Client: The target is a bacterial DUF433 domain-containing protein, and the binder is an antibody Fv.
Target sequence: MSTTPETMTTYEHVQLDSKGVPVIVGTTMKVVELVMAQMAYGWSPEELHFQHPYLTLGQIHSALAYYWDHKEELDADIERRRQYAEDERRNAGLSPLAGKLHKQKFPS
Starting VH and VL: VH: QVQLQESGPGLVKPSETLSLTCAVSGHSISSSDAWGWIRQPPGRGLEWIGSILGEKGTKTNPSLKSRATISVDTSKNQFSLKLNSVTAADTAVYYCARVDFSLSVFAYWGQGTLVTVSS VL: DIQLTQSPSFLSASVGDRVTIICRASQGIESALAWYQQKPGKAPKLLIYAASNLHSGVPSRFSGSGSGTEFTLTISSLQPEDFATYYCQQTMGYPFTFGQGTKVEIK

A model of the two together, with the target as the first chain:
Amino acid sequence: MSTTPETMTTYEHVQLDSKGVPVIVGTTMKVVELVMAQMAYGWSPEELHFQHPYLTLGQIHSALAYYWDHKEELDADIERRRQYAEDERRNAGLSPLAGKLHKQKFPS
Amino acid sequence: QVQLQESGPGLVKPSETLSLTCAVSGHSISSSDAWGWIRQPPGRGLEWIGSILGEKGTKTNPSLKSRATISVDTSKNQFSLKLNSVTAADTAVYYCARVDFSLSVFAYWGQGTLVTVSS
Amino acid sequence: DIQLTQSPSFLSASVGDRVTIICRASQGIESALAWYQQKPGKAPKLLIYAASNLHSGVPSRFSGSGSGTEFTLTISSLQPEDFATYYCQQTMGYPFTFGQGTKVEIK
């Protein structure tokens, strides 16, 4: 558990964890992870719920609103996460075709 | 206010397809709602069969090994279950239900319909 | 699959007693746990969602608590109409699963 208190935001369902990362209150779902799933699959808020049935539409919409209000910061975080995953995939791949055949981790 | 009513044959022969329809009143199923099928063998517990999100996607219980198909008919405001190749183990009360997205749970249930699989 | 195990499977209690039913999950499910009441011949009725939130219209003698892997449903003062079977259900992930049920009998 965090060694510092979670910090509430003005968004009812969004708090900052001990590292300042926006998460949906009561879950381990980071706002950026939800947004990355939406970007990857083109999912509506309802489809995001269907894929993450522990989330309410209120939670999802609050997270998406938070993202749009903090877009530059969170887009930079998304790019760092994407680059990290690409580097790990490249490091695991040792042949020209390995990147296509390797399993790739996606936050969910 | 939201009402769900299951309908379909109460008796199905082994190896045939069980077909049920859930009629929904008070809300449109063509929107962004999720709907599900749950069953309960007599005197036993509850088993989730699957859920459908309008015309956008379905999830089914892997324990049914792809025998279950859930579909929606928006023009009739109904959704349906087909369960192929039934056996006596499929005898159960079948419930349809609606997910309340503000609660993320099955908050509204039909009254259930018994389907018996017997020669 | 996330397995839910309820305890006890059966209990008998007097009107006015405090009753506690436990649901344990085989892995962490955060607060994604609902409780249902089912009376004979009827569909399940939602009591508690998200582990601790009382659904509208449910008497305040019902309460839920817990997170992670252990959850409780408490009836603070058992009433005759509380004779029923109680089920927990997780909504953390597919397939959705239910506990095996706890039958409560009123003395």
Every structure here, and every gain, loss or lack of change in binding, is a computed estimate rather than a measurement. Residues are numbered sequentially along each chain.

Client: The starting design is the first incumbent. How would you describe the impact of VH F101->L on binding?

Consultant: Negligible, most likely; the prediction puts it level with the incumbent, which stays as it is. F101 sits in CDR-H3, where its ring lies against the target's E46, H49 and L57 while its backbone hydrogen-bonds to the backbone of L57. Leucine keeps that backbone bond and the contacts with H49 and L57, but no longer reaches E46. Elsewhere, VH A34 loses its contact with the target's F50. Leucine is still hydrophobic, which may be why so little changes overall.

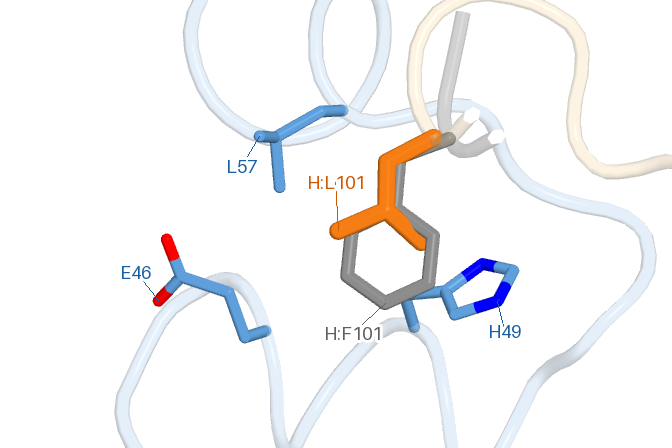
Close-up of VH F101->L with the target's E46, H49 and L57; the old side chain is gray, the new one orange and the target residues blue. These views use one predicted model apiece and draw its polar contacts as dashes; the text follows the consensus of the predictions, so the two can differ.

Client: Next round, also in CDR-H3: is VH V99->Q likely to strengthen binding?

Consultant: No, it probably weakens it, and the predicted drop is large. The incumbent stays. V99 makes only slight contact with the target's H49, so there is little at the interface to lose. With glutamine, the model finds no docked arrangement it can trust, and the contacts alone don't explain why. One possible reading is that this spot needs a hydrophobic side chain, which glutamine, being polar, is not.

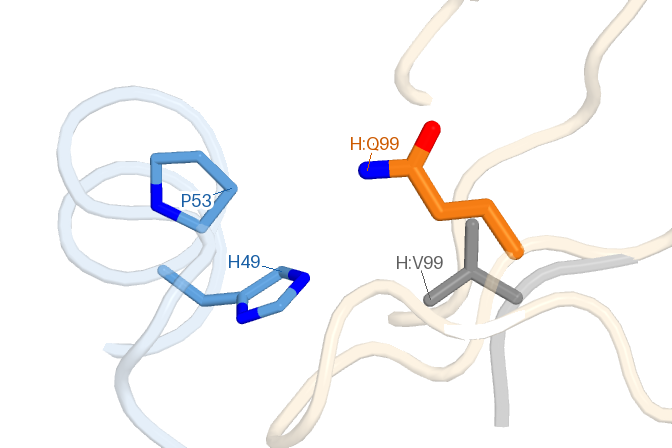
Close-up of VH V99->Q, laid onto the earlier design's pose, with the target's H49 and P53.

Client: Does VH L53->G sacrifice binding strength?

Consultant: Yes, predicted strength is sacrificed, and heavily, so the incumbent is kept. L53 is in CDR-H2 and rests against three residues on a target helix: E46, E47 and F50. Glycine has no side chain to put there, and the model no longer places the antibody on the target with any confidence. The likely reason is the loss of that hydrophobic contact.

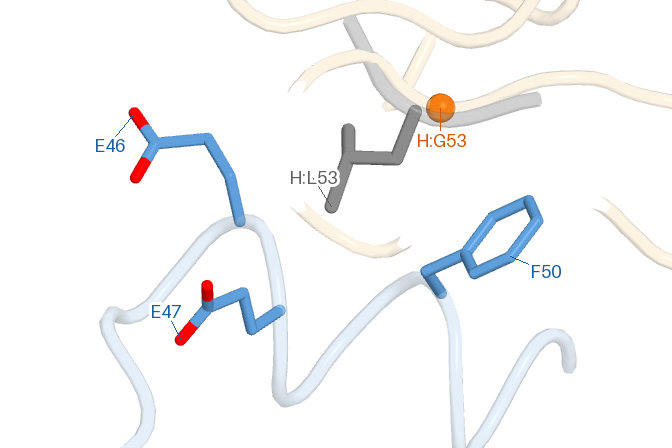
Close-up of VH L53->G with the target's E46, E47 and F50.

Client: Can you tell me whether VH K59->L improves or worsens binding to the target?

Consultant: It worsens it, by a wide margin in the predictions, and the incumbent holds. K59, also in CDR-H2, does two jobs: it lies along the target's F50 and hydrogen-bonds to Q51. Leucine could offer a hydrophobic surface to F50, but it has neither the charge nor the hydrogen-bonding ability of lysine. That may be why the modelled complex loses its definition.

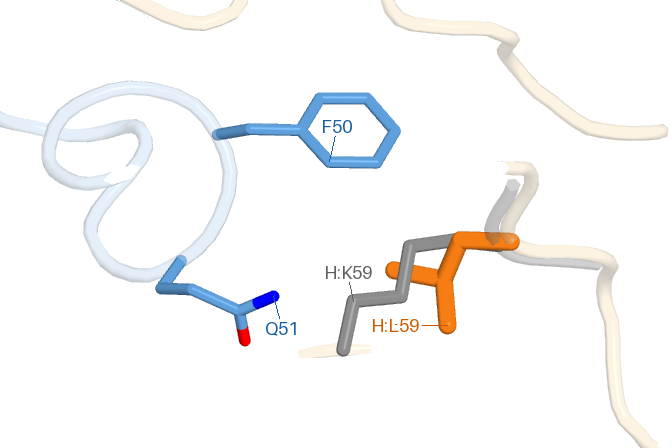
Close-up of VH K59->L, laid onto the earlier design's pose, with the target's F50 and Q51.

Client: Choose one label for VH T58->L: beneficial, detrimental, or neutral.

Consultant: Neutral, as predicted, so nothing is carried forward. T58 is a CDR-H2 residue at the edge of the contact, just grazing the target's F50, and leucine does no more than that. Two neighbouring contacts disappear from the model, A34 with F50 and K56 with E47, yet the ranking hardly moves. The added hydrophobic bulk seems to find nothing useful to cover.

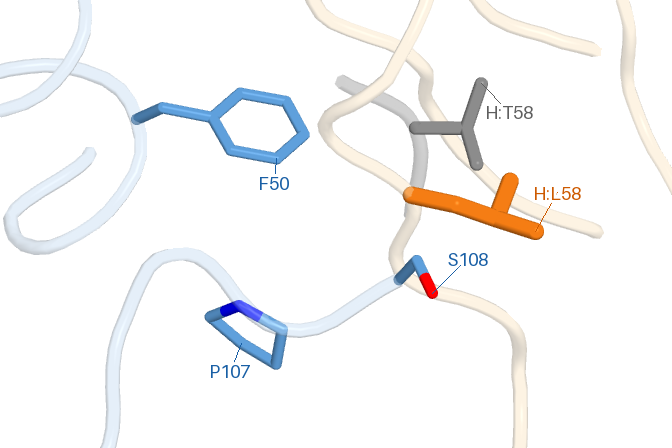
Close-up of VH T58->L with the target's F50, P107 and S108.

Client: Turning to the light chain, how would you describe the impact of VL F96->Y on binding?

Consultant: Negligible, most likely; the prediction is a tie, and the incumbent remains. F96, in CDR-L3, sits against the target's P53, and tyrosine does the same. Both side chains are aromatic, which probably suits the proline equally well. The hydroxyl that tyrosine adds makes no new contact with the target in the model.

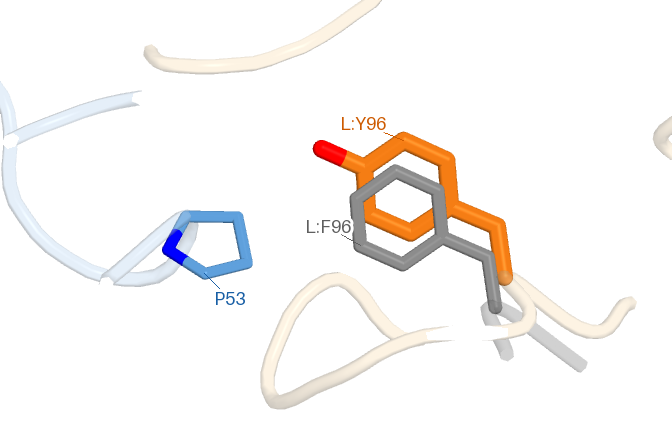
Close-up of VL F96->Y with the target's P53.

Client: Is VH A34->V likely to strengthen binding?

Consultant: Yes, likely; the prediction is a plain improvement, and the mutation is carried forward. A34 lies in CDR-H1 and touches the target's F50. Valine touches the same residue, so the list of partners is unchanged. The probable benefit is that valine is larger and offers the phenylalanine more hydrophobic surface. The incumbent is now the starting design with VH A34->V.

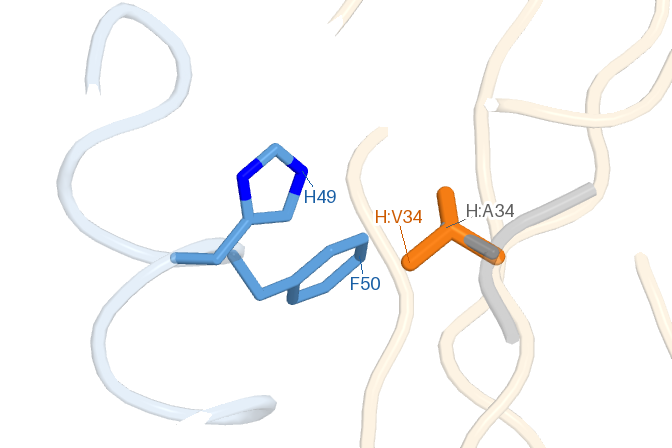
Close-up of VH A34->V with the target's H49 and F50.

Client: With V34 in place, does VL G93->A sacrifice binding strength?

Consultant: No, strength is preserved in the predictions, with no gain to justify a change of incumbent. G93, in CDR-L3, only brushes the target's P53. Alanine doesn't hold even that contact steadily. The contact was so slight that its loss probably matters little, and a single methyl group is a small addition.

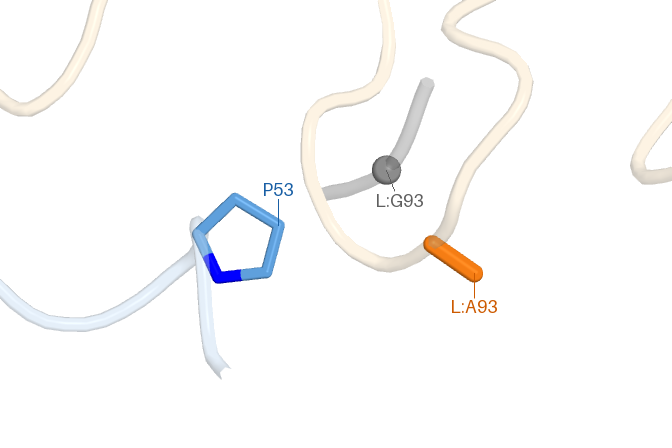
Close-up of VL G93->A with the target's P53.

Client: Can you tell me whether VL Y94->K improves or worsens binding to the target?

Consultant: It worsens it, and the predicted loss is large; the incumbent stays. Y94 is a busy CDR-L3 residue. Its side chain hydrogen-bonds to the backbone of the target's F50 and lies against both F50 and P53. Lysine can still hydrogen-bond, but it has no aromatic ring to set against those two hydrophobic residues, a likely reason why the model can no longer settle on an interface.

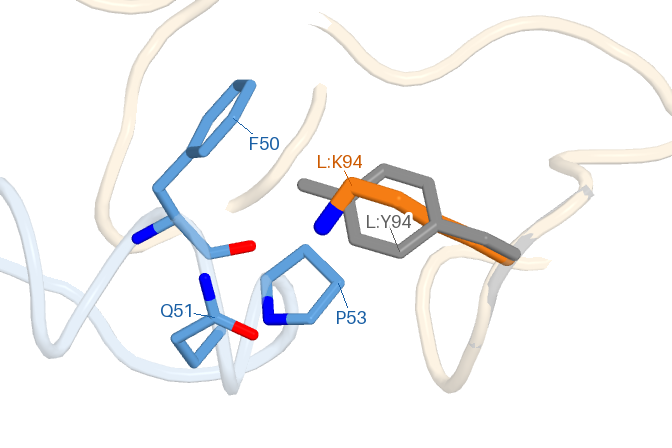
Close-up of VL Y94->K, laid onto the earlier design's pose, with the target's F50, Q51 and P53.

Client: Back to CDR-H2. Choose one label for VH L53->E: beneficial, detrimental, or neutral.

Consultant: Detrimental, and strongly so in the predictions, so the incumbent is unchanged. L53 still covers the target's E46, E47 and F50 in this design. Glutamate would bring a negative charge up to two residues that are themselves negative, and repulsion is the probable trouble. As with glycine here, no dependable complex emerges from the model.

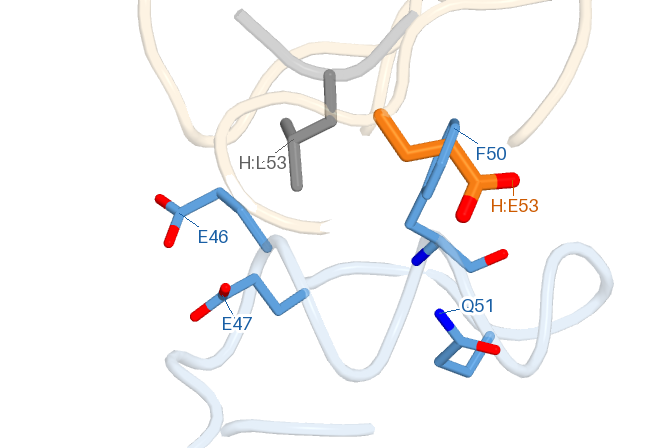
Close-up of VH L53->E, laid onto the earlier design's pose, with the target's E46, E47, F50 and Q51.

Client: How would you describe the impact of VH S104->N on binding?

Consultant: Negative, most likely, with a large predicted loss; the incumbent stays. S104, in CDR-H3, hydrogen-bonds to the target's H49 and to the backbone of L55 and T56, and also touches T56. Asparagine keeps most of this, exchanging the bond at T56's backbone for one at P53's. The damage shows elsewhere: VH F101 loses its backbone bond to L57, and VL E30 loses a hydrogen bond to T28. The larger side chain may be disturbing a close fit.

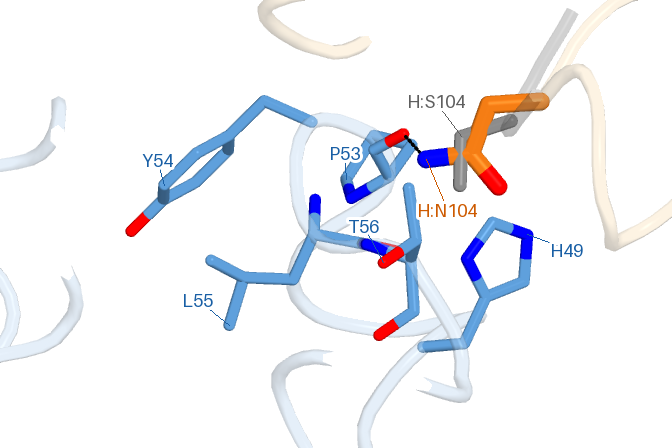
Close-up of VH S104->N with the target's H49, P53, Y54, L55 and T56.

Client: Is VH I52->N likely to strengthen binding?

Consultant: No, it probably weakens it, and severely by the prediction, so the incumbent is retained. I52 is in CDR-H2 but has only a marginal contact with the target's F50. Asparagine leaves the model without a credible docked structure. So slight a contact can't account for that; replacing a hydrophobic side chain with a polar one may upset the loop itself, though the contacts don't show it.

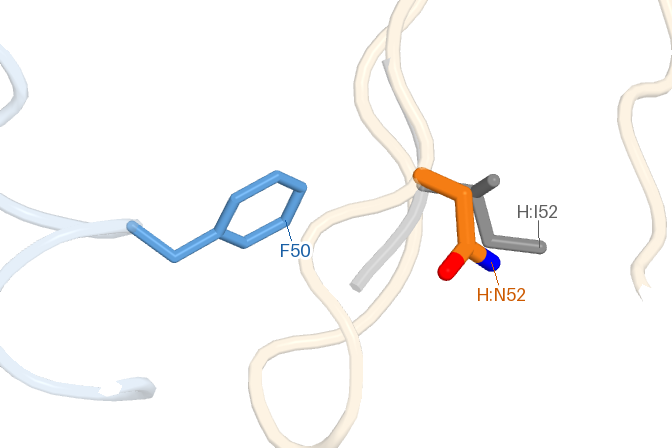
Close-up of VH I52->N, laid onto the earlier design's pose, with the target's F50.

Client: Does VH L53->I sacrifice binding strength?

Consultant: No, strength is preserved in the predictions, and the incumbent keeps L53. Isoleucine meets the same three target residues, E46, E47 and F50. It is as hydrophobic as leucine and similar in size, which probably explains why the exchange costs nothing, unlike glycine or glutamate at this position.

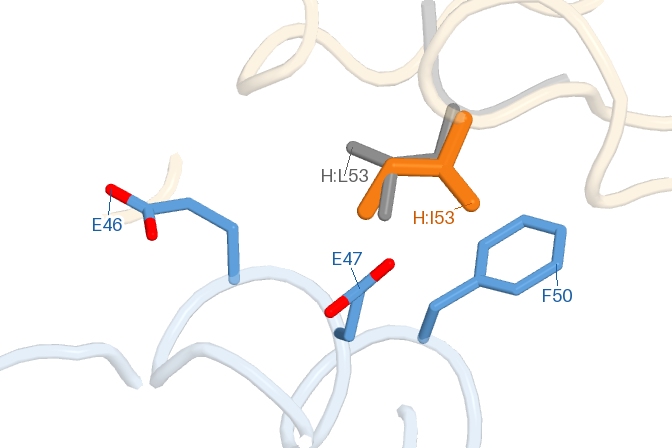
Close-up of VH L53->I with the target's E46, E47 and F50.

Client: Can you tell me whether VH S51->N improves or worsens binding to the target?

Consultant: It worsens it, with a large predicted drop, and the incumbent stands. S51, in CDR-H2, lies against the target's F50, and so does asparagine. The losses are at other residues: S32 no longer touches E46, S104 drops its hydrogen bond to H49, and F101 exchanges its backbone bond with L57 for one to H49. Asparagine is bulkier than serine, so crowding beside F50 is a plausible cause.

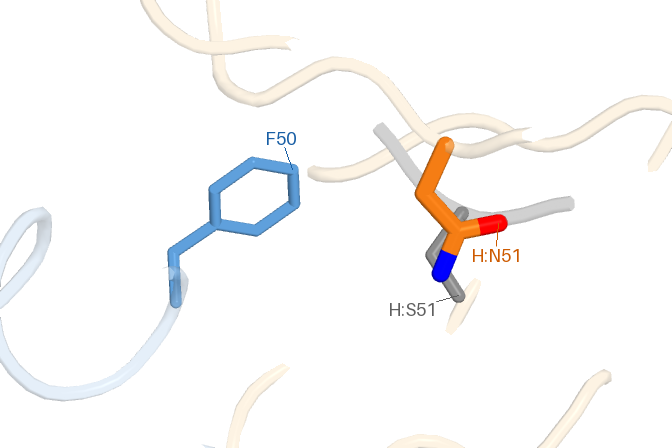
Close-up of VH S51->N with the target's F50.

Client: VH F101->L comes up again, this time on the incumbent that carries V34. Choose one label: beneficial, detrimental, or neutral.

Consultant: Beneficial; the prediction is a plain gain, and the mutation is carried forward. The direct exchange matches the first round: leucine gives up E46 but keeps H49, L57 and the backbone bond with L57. What differs is the setting. On the starting design, this mutation cost A34 its contact with F50, whereas V34 keeps its own. That may be why the gain appears only now, though the contacts don't settle it. The incumbent now carries VH A34->V + F101->L.

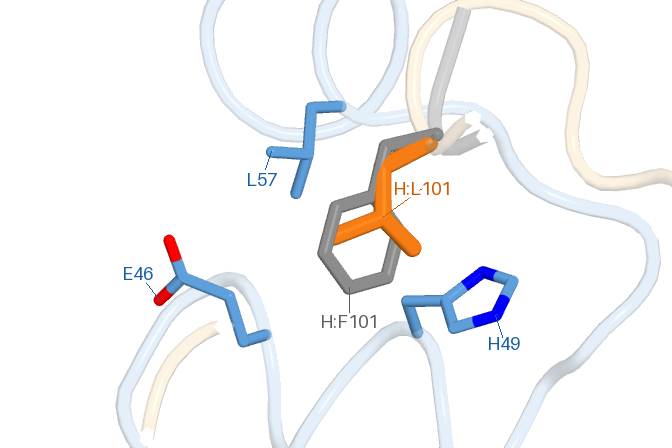
Close-up of VH F101->L in the design carrying V34, with the target's E46, H49 and L57.

Client: Against that incumbent, how would you describe the impact of VH G57->M on binding?

Consultant: Negligible, most likely; the two designs are predicted to be about equal, and G57 stays. This CDR-H2 glycine barely meets the target's F50. Methionine reaches much further, touching W43, E47 and F50. In exchange, K56 loses its contact with E47, and K59 its hydrogen bond to Q51. The new hydrophobic contacts and the lost polar ones may roughly cancel.

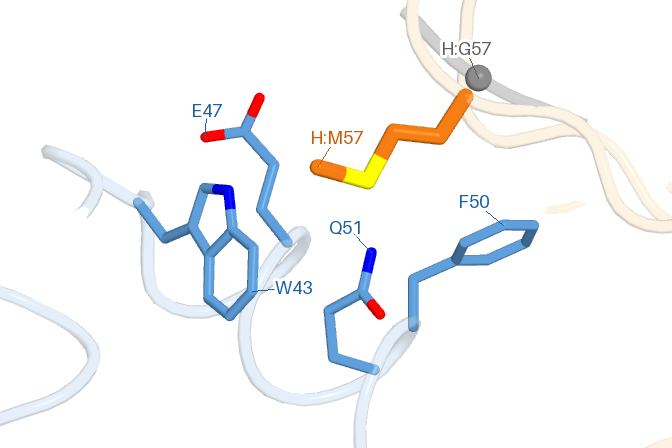
Close-up of VH G57->M with the target's W43, E47, F50 and Q51.

Client: Is VL T91->V likely to strengthen binding?

Consultant: No, probably neutral; the prediction shows no real difference, and T91 is kept. This CDR-L3 residue meets the target's Y54 through a hydrogen bond between the two backbones. Valine makes the same bond. Since the side chain takes no part in it, changing threonine to valine would be expected to matter little.

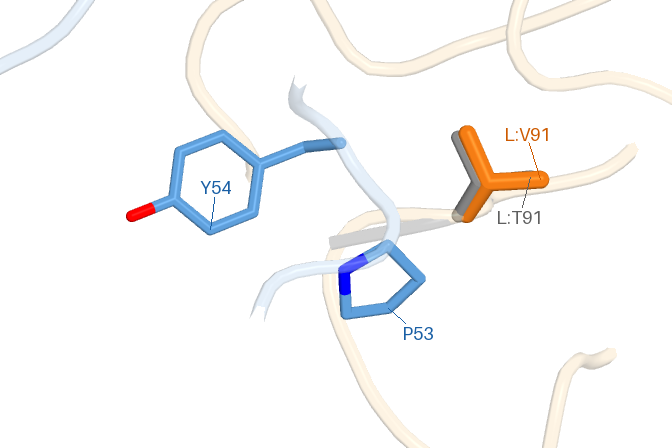
Close-up of VL T91->V with the target's P53 and Y54.

Client: Which design is the best overall?

Consultant: The starting design with VH A34->V + F101->L. It is predicted to bind far better than the start, and the model has moderate confidence in its interface.
Final VH and VL: VH: QVQLQESGPGLVKPSETLSLTCAVSGHSISSSDVWGWIRQPPGRGLEWIGSILGEKGTKTNPSLKSRATISVDTSKNQFSLKLNSVTAADTAVYYCARVDLSLSVFAYWGQGTLVTVSS VL: DIQLTQSPSFLSASVGDRVTIICRASQGIESALAWYQQKPGKAPKLLIYAASNLHSGVPSRFSGSGSGTEFTLTISSLQPEDFATYYCQQTMGYPFTFGQGTKVEIK

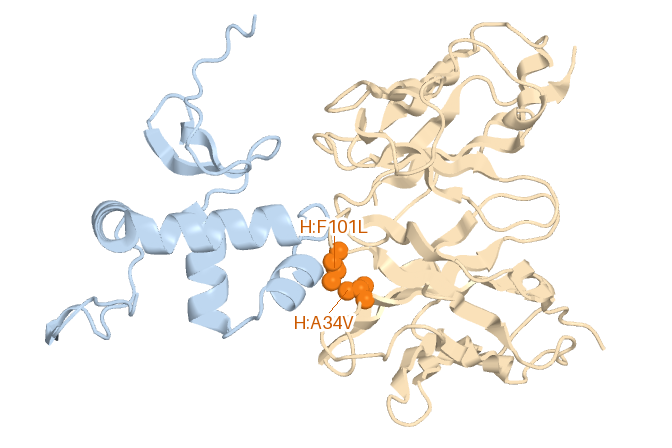
The whole final complex, with the target in pale blue, the binder in pale orange and the side chains that differ from the start as orange spheres.

Client: So what does this target want from a binder?

Consultant: The predictions favor a hydrophobic patch around the target's F50, framed by polar contacts. In VH, position 53 wants a medium-sized hydrophobic side chain: leucine and isoleucine serve equally, while glycine and glutamate fail. Position 34 favors valine over alanine. Position 101 accepts phenylalanine or leucine, with leucine ahead only once V34 is present.

Keep lysine at VH 59, where leucine fares badly. Its bond to Q51 may not be indispensable, since G57->M loses it at no predicted net cost while adding other contacts. Keep the small serines at VH 51 and 104, because asparagine is costly at both even though it still touches the target. In VL, keep tyrosine at 94, which combines an aromatic ring with a hydrogen bond; lysine is a poor substitute.

Avoid polar replacements at VH 52 and 99 as well. Both residues hardly meet the target, yet the polar versions tried there are predicted to do great harm. There is more freedom at VH 57 and 58 and at VL 91, 93 and 96, where the single change tried at each makes little predicted difference.